Biochemist: The target is a polyketide cyclase from Hymenobacteraceae.

Its sequence: MPTLEDSILIQAPPEELFWLSQDYTKRLDWDKYLRAAYLKHGIHKAGKGVEAYCESQKGIGMTVRYVSFNPPQQVAMEMTKGPWVFKKFSGSWRFKEVANGQTRVFFRYNFQAKAGAIGHLLMNPFLKWLLMTDIKNRLRYFKEAAEQQ

The starting minibinder: SEEELEEIQELYEELYERYREENPGDEEEENNPETGTPENGYRLSVRRTRGFLRIARRDPSLSPRQRRRLIRVLRAVLRILRRMFRIKRN

Computed backbone of the complex, before any changes:
């Protein structure tokens, strides 16, 4: 049940940032670690219950489903299919306006590794830093994209 | 197997406590943001798994069945870590 979170300050309003973060037609423009990203089943717009597929440059894929969708403040998704090492995996975005036109964007992973508590103990150093690096890079790339508009 | 993993979770607290006594500074290294990279996390995970293997092989309080199951699980974790690290690097 580890929770990994980081945040970054972005000079843009929360509404703009929420929709940029959830627009899969633009995801590959800013998320440099992905080689594929799309909403599944021909669906064009993110929303609760919608499935999305993402695949890393290394070919590691994950399917998620939106379990909450509260624009412009918050969105969460849970893994429905993905890497074998995860029993459970979820991600969420939160957007908190801290000044006019300035938003603190939070990104969070929650995961449960297979093998229960001992699996967490043994694999956490690797998984923790792998996922934290991913969070930090994703937030930085997102900030760059949002502020270049 | 999940059933084998659940059976050894009861030993978790004792095994970890013994590991910590033999490897002071392990938890501090895990939580040090200055060394927080996927490569260092992998190294630490492998070191921790191998440490548990040493304890499992030598712990006289384990029954032969508990020892065999624990060693089997720990070897499986090591294989998973190595596979994931190769994918990350390739």
């Amino acid at each position: 049940m580890p929770t990994l979170e980081d945040s970054i300050l972005i000079q843009a309003p929360p509404e703009e940032l929420f929709w940029l973060s959830q627009d899969y037609t633009k995801r590959l423009d800013w998320d440099k670690y992905l080689r594929a990203a799309y909403l599944k089943h021909g669906i064009h717009k993110a929303g609760k219950g919608v499935e999305a597929y993402c695949e890393s440059q290394k070919g590691i894929g994950m399917t998620v489903r939106y379990v909450s969708f509260n624009p412009p403040q918050q969105v969460a998704m849970e893994m429905t299919k993905g890497p074998w090492v995860f029993k459970k995996f979820s991600g969420s975005w939160r957007f908190k306006e801290v000044a006019n036109g300035q938003t603190r964007v939070f990104f969070r992973y929650n995961f449960q590794a297979k093998a229960g508590a001992i699996g967490h103990l043994l694999m956490n150093p690797f998984l923790k830093w792998l996922l934290m690096t991913d969070i930090k890079n994703r937030l930085r790339y997102f900030k760059e994209a949002a502020e270049q508009q | 197997s999940e059933e084998e993993l659940e059976e050894i979770q009861e030993l978790y607290e004792e095994l970890y406590e013994r590991y910590r006594e033999e490897n002071p500074g392990d938890e501090e290294e895990e939580n040090n943001p200055e060394t927080g990279t996927p490569e260092n996390g992998y190294r630490l995970s492998v070191r921790r798994t191998r440490g548990f293997l040493r304890i499992a092989r030598r712990d006289p309080s384990l029954s032969p069945r508990q020892r065999r199951r624990l060693i089997r699980v720990l070897r499986a974790v090591l294989r998973i870590l190595r596979r994931m690290f190769r994918i990350k690097r390739n």

Structural biologist: All structures and binding outcomes here are computed predictions, not measurements.

Biochemist: What happens with P to A at binder position 33, together with L to V at 81?

Structural biologist: The pair is expected to hurt, so the start remains the running best. The binder's P33, in a loop, only grazes target W129, while L81 in helix 4 rests against target M123 and F126. Valine may be too short to reach that hydrophobic patch, but the variant cannot be placed reliably on the target, and either substitution could be responsible.

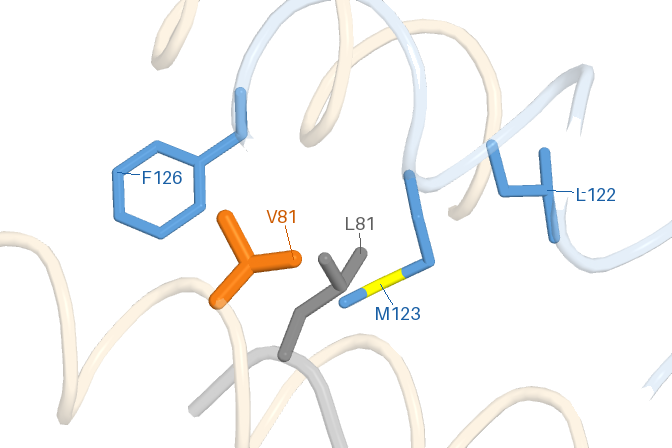
L to V at position 81, with the old side chain gray, the new one orange, and target L122, M123 and F126 blue. These views use one predicted model apiece and draw its polar contacts as dashes; the text follows the consensus of the predictions, so the two can differ.

Biochemist: How about K to L at position 88 and R to V at 89?

Structural biologist: That variant scores above the start and becomes the running best. At this end of helix 4, leucine keeps lysine's contact with target L130 and adds I60. Valine settles against target F126, whereas arginine only brushed target K58. Nonpolar side chains probably suit this greasy surface better than positive charges, though I cannot divide the credit.

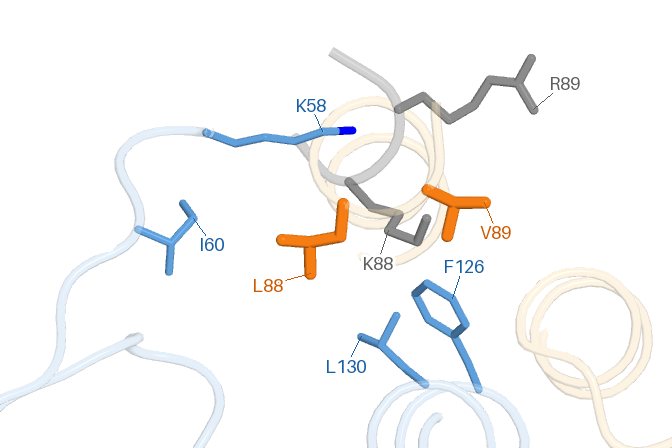
K to L at position 88 and R to V at 89, beside target K58, I60, F126 and L130.

Biochemist: And L to E at position 5, with F to Y at 85?

Structural biologist: They are predicted to boost binding, and both carry forward. Leucine in helix 1 touched target A115, while glutamate has no lasting partner and may be comfortable in water. Tyrosine in helix 4 preserves the aromatic contact with target F126. The contacts don't explain the gain.

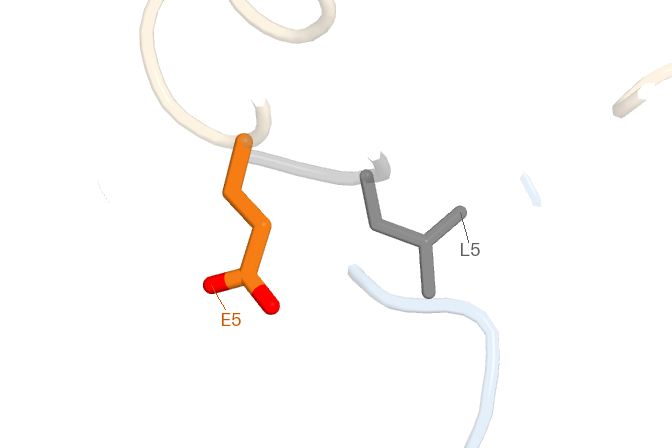
L to E at position 5, with the old binder laid onto the new pose and no target residue near enough to draw.

Biochemist: What does F to M at position 52 do?

Structural biologist: It is predicted to bind worse, so phenylalanine stays. From helix 3, the ring spans target I118, L121 and L122, while methionine reaches only L122. Binder M84 gains target M123, but helix 1 loses contacts with target I118 and L121. A broad, rigid ring seems to support this patch better than a flexible chain.

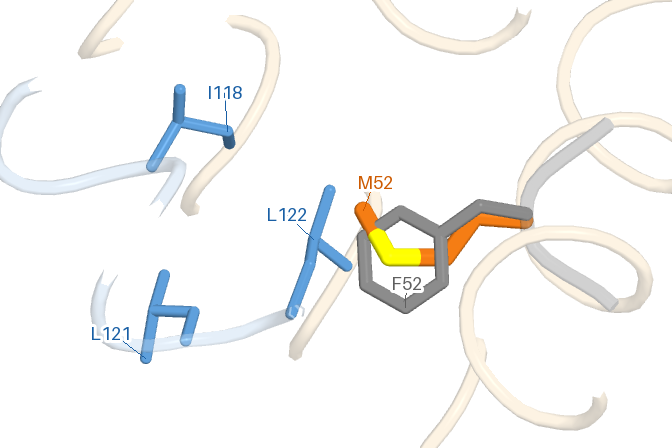
F to M at position 52, facing target I118, L121 and L122.

Biochemist: What about R to L at position 48?

Structural biologist: That scores below the running best. This arginine in helix 3 donates a hydrogen bond to the backbone of target L121 and lies against P125. Leucine keeps the P125 contact but has no donor on its side chain, which plausibly explains the drop. Binder I8 also comes away from target I118.

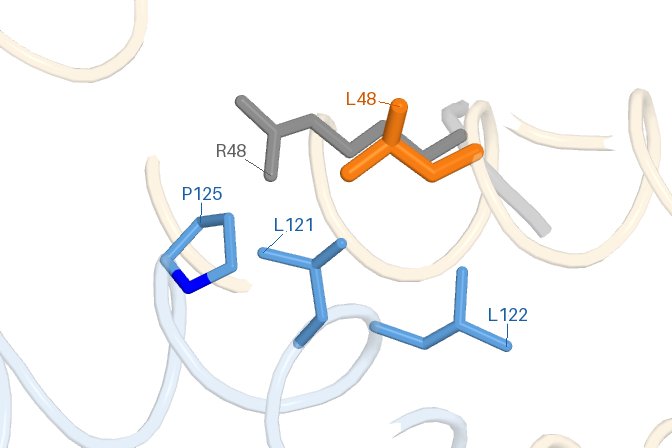
R to L at position 48, near target L121, L122 and P125.

Biochemist: How does Y to I at position 12 fare?

Structural biologist: It is expected to help, giving a new running best. Isoleucine in helix 1 holds on to target A117 and I118 but gives up tyrosine's contact with L121. Binder I8, R48 and T49 lose some packing too. In exchange, binder Q9 now lies against target G116 and hydrogen-bonds to the backbone of A115 and A117. My inference is that the smaller side chain lets helix 1 settle against that target loop.

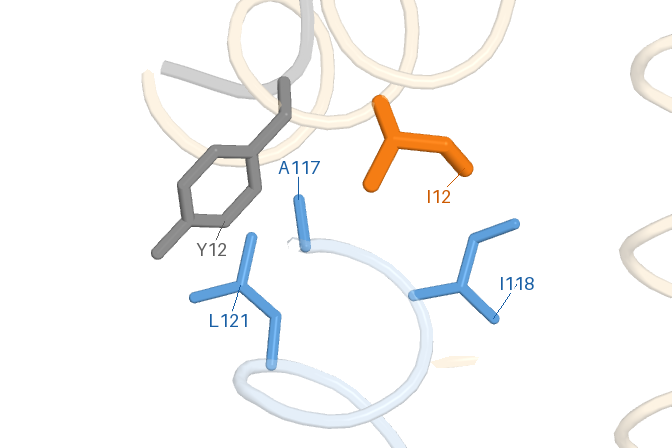
Y to I at position 12, alongside target A117, I118 and L121.

Biochemist: Suppose we take R to I at position 48 and I to M at 87?

Structural biologist: By the model, that variant is less likely to bind, and neither substitution is kept. Methionine in helix 4 reaches target I60, where isoleucine only skimmed target K58. At 48, the hydrogen bond to target L121 gives way to glancing contacts with L122 and P125. That lost bond is a likely cause, given the leucine result, but it isn't isolated here.

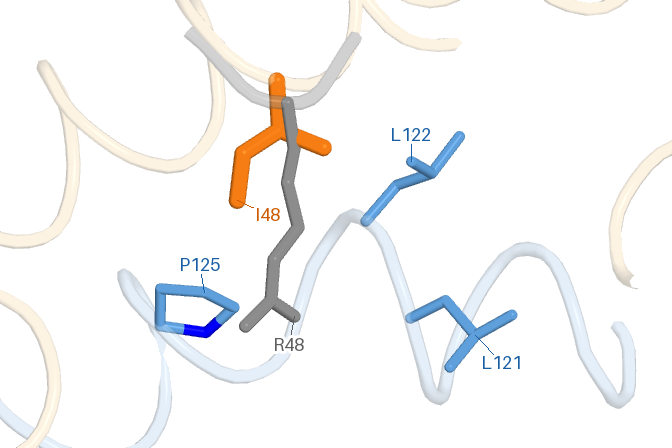
R to I at position 48, with target L121, L122 and P125.

Biochemist: What comes of F to W at position 52 plus L to I at 81?

Structural biologist: They are predicted to diminish binding sharply, so both are dropped. Tryptophan adds target L121 to the existing L122 contact, and isoleucine keeps target M123 while trading F126 for L122. More packing appears elsewhere, yet binder Q9 loses its hold on target A115 through A117. The bulkier ring or the differently branched chain may shift the binder away from those hydrogen bonds.

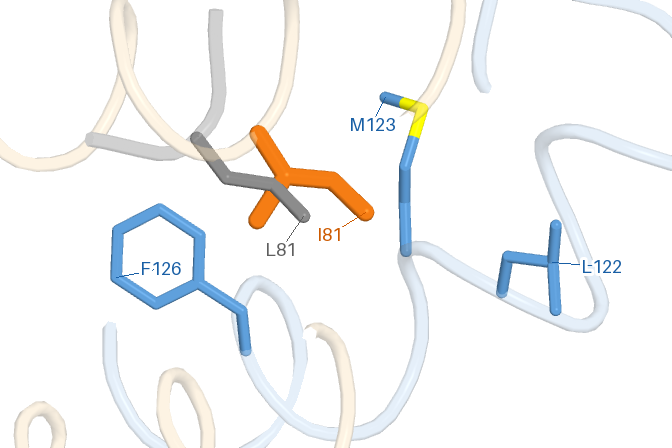
L to I at position 81, next to target L122, M123 and F126.

Biochemist: And R to W at position 48, with Y to F at 85?

Structural biologist: This scores far below the running best. Phenylalanine meets target F126 just as tyrosine did. Tryptophan lies on target L122 and P125 without arginine's bond to L121, and binder Q9 loses its backbone bonds too. Added hydrophobic contact seems a poor exchange for them, although removing the tyrosine hydroxyl could also matter.

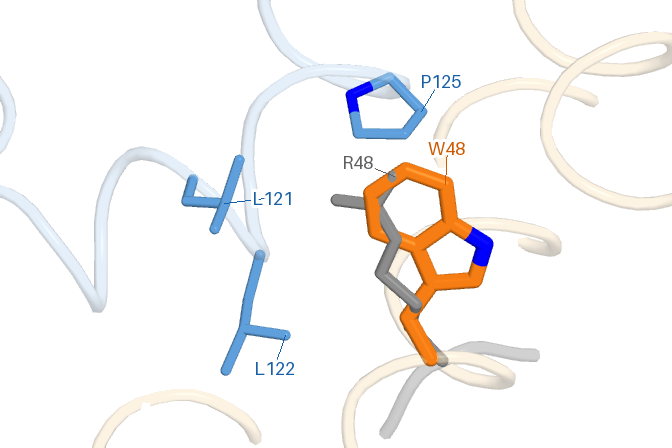
R to W at position 48, beside target L121, L122 and P125.

Biochemist: What about Y to A at position 16, combined with R to L at 48?

Structural biologist: The combination is expected to hurt a great deal and is set aside. Both original residues engage target L121: tyrosine leans on it from helix 1, and arginine bonds to its backbone. Alanine scarcely reaches it, and leucine sits on target P125 instead. Binder F52 picks up L121, but Q9 loses target A115 and G116, and I12 loses target A117. Removing both supports probably loosens helix 1.

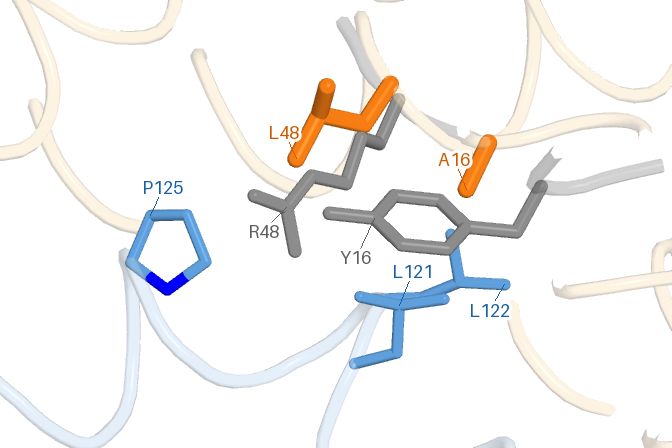
R to L at position 48 and Y to A at 16, around target L121, L122 and P125.

Biochemist: How does L to V at position 74 compare?

Structural biologist: It is predicted to bind worse, so leucine remains. This helix 4 position hardly meets the target: leucine grazes L122, and valine grazes I118 and L122. Binder E30 gains a hydrogen bond to target N124 and binder R48 gains packing, but Q9 again lets go of target A115 through A117. Leucine may act indirectly, by keeping the binder's helices in place.

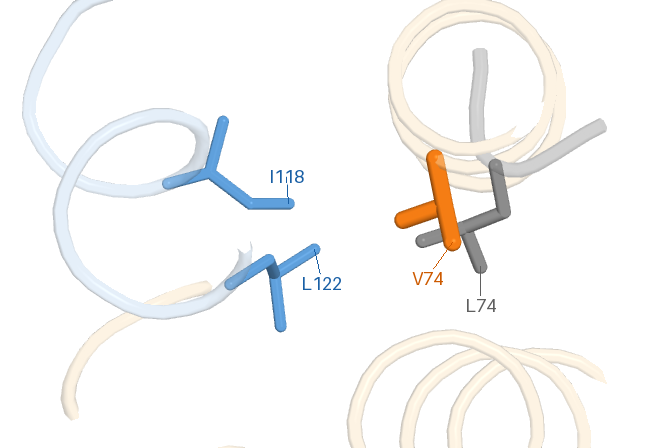
L to V at position 74, near target I118 and L122.

Biochemist: And M to Y at position 84?

Structural biologist: It scores about level with the running best, which keeps methionine. That flexible side chain in helix 4 touches target V85, M123 and F126, whereas tyrosine touches only V85. The contacts don't show why the narrower reach makes so little difference.

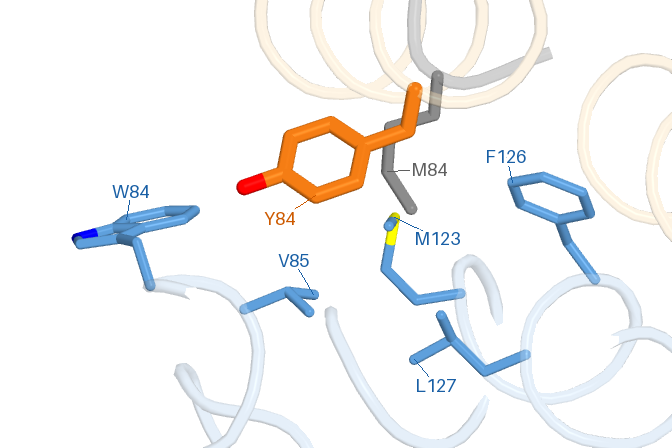
M to Y at binder position 84, among target W84, V85, M123, F126 and L127.

Biochemist: What happens with P to T at position 38 and L to Y at 88?

Structural biologist: Predicted binding is essentially unchanged, so the pair isn't adopted. Proline in helix 3 rests on target L130 and T133. Threonine contacts target F126 and L130 and forms hydrogen bonds to T133 and the backbone of W129. Tyrosine at 88 covers target I60 and L130, as leucine did. New hydrogen bonds need not bring a net gain, since polar groups must shed water to make them.

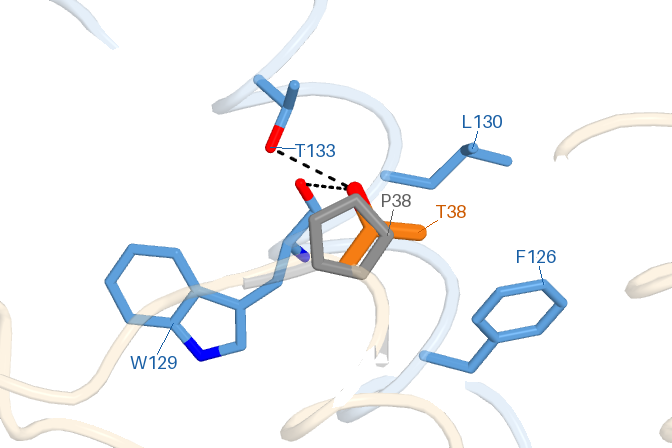
P to T at position 38, with target F126, W129, L130 and T133.

Biochemist: What about L to Y at position 88 alone?

Structural biologist: That is predicted to bind better and becomes the running best. Tyrosine stays on target L130 but leaves I60, and binder V89 leaves target F126. Meanwhile, binder P38 gains target W129 and binder M84 gains target L127. The ring may seat the binder more snugly along that target helix. The comparison also suggests that threonine at 38 cancels the benefit, despite its hydrogen bonds.

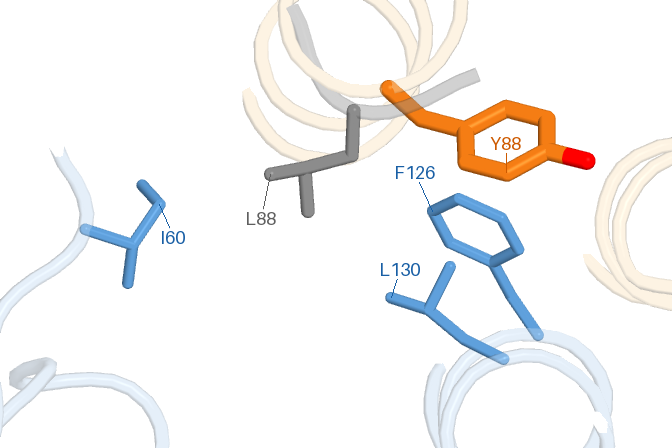
L to Y at position 88, beside target I60, F126 and L130.

Biochemist: How do Q to N at position 9 and I to L at 12 fare?

Structural biologist: By the model, the variant is much less likely to bind, so neither carries forward. Asparagine touches target A117 but lacks glutamine's backbone bonds to A115 and A117 and its contact with G116. Leucine retains target I118 and loses A117, while binder I87 gains target K58. Asparagine, a carbon shorter, may fall short of the backbone, though the altered branching at 12 could contribute.

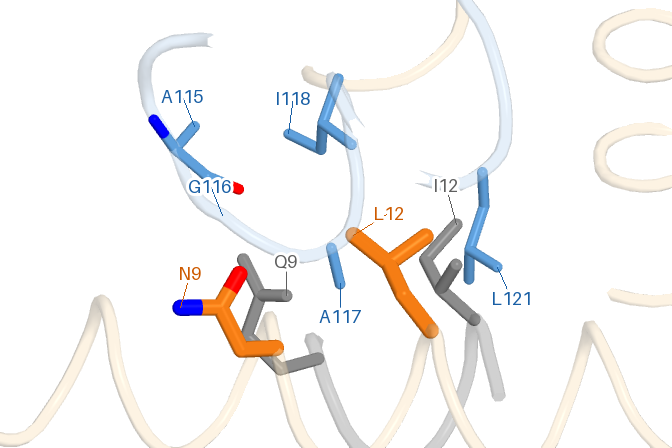
Q to N at position 9 and I to L at 12, facing target A115 through I118 and L121.

Biochemist: And Q to W at position 9?

Structural biologist: It is predicted to diminish binding, so glutamine stays. Tryptophan spreads over target A117, I118, H120 and L121, but the backbone bonds disappear, as does binder E13's contact with target A117. This position appears to need a well-placed amide more than a large hydrophobic surface.

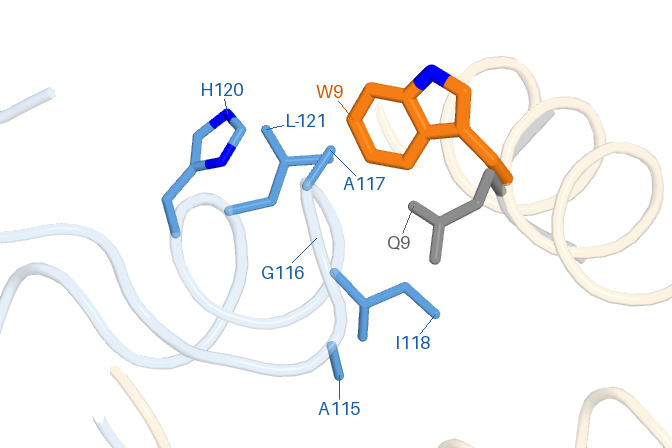
Q to W at position 9, near target A115 through I118, H120 and L121.

Biochemist: Which design is best overall?

Structural biologist: The one that differs from the start by carrying E5, I12, Y85, Y88 and V89. It is predicted to bind far better than the start, with a confidently modelled interface.

Its sequence: SEEEEEEIQELIEELYERYREENPGDEEEENNPETGTPENGYRLSVRRTRGFLRIARRDPSLSPRQRRRLIRVLRAVLRILRRMYRIYVN

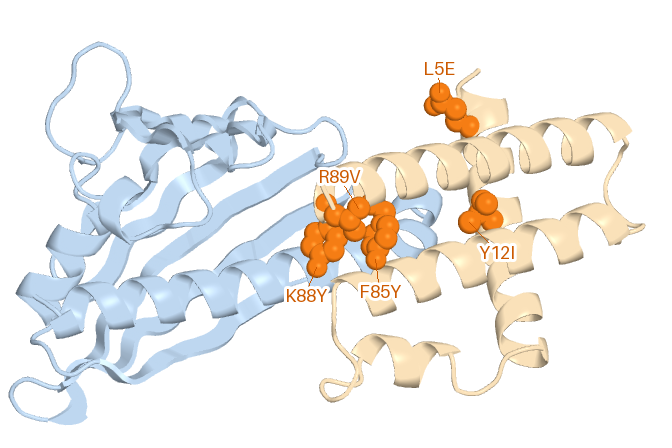
The whole final complex, with the target pale blue, the binder pale orange, and side chains that differ from the start as orange spheres.

Biochemist: So what does this target want from a binder?

Structural biologist: The predictions favor hydrophobic cover along the target's helical stretch from A117 to T133. On the binder, that means a compact isoleucine at 12 for target A117 and I118, and aromatic rings at 16 and 52 for target L121 and L122. Binder L81 and Y85 meet target F126, while P38 and Y88 meet target L130. Position 84 accepts either methionine or tyrosine.

They also favor polar side chains long enough to reach the target's backbone: glutamine at 9 for A115 and A117, and arginine at 48 for L121. They argue against making either one hydrophobic, replacing the ring at 52 with methionine, or shortening the supporting leucine at 74. Both variants with valine or isoleucine at 81 score lower too, though each carries another substitution. Above all, the predictions disfavor extra packing that comes at the cost of those backbone hydrogen bonds.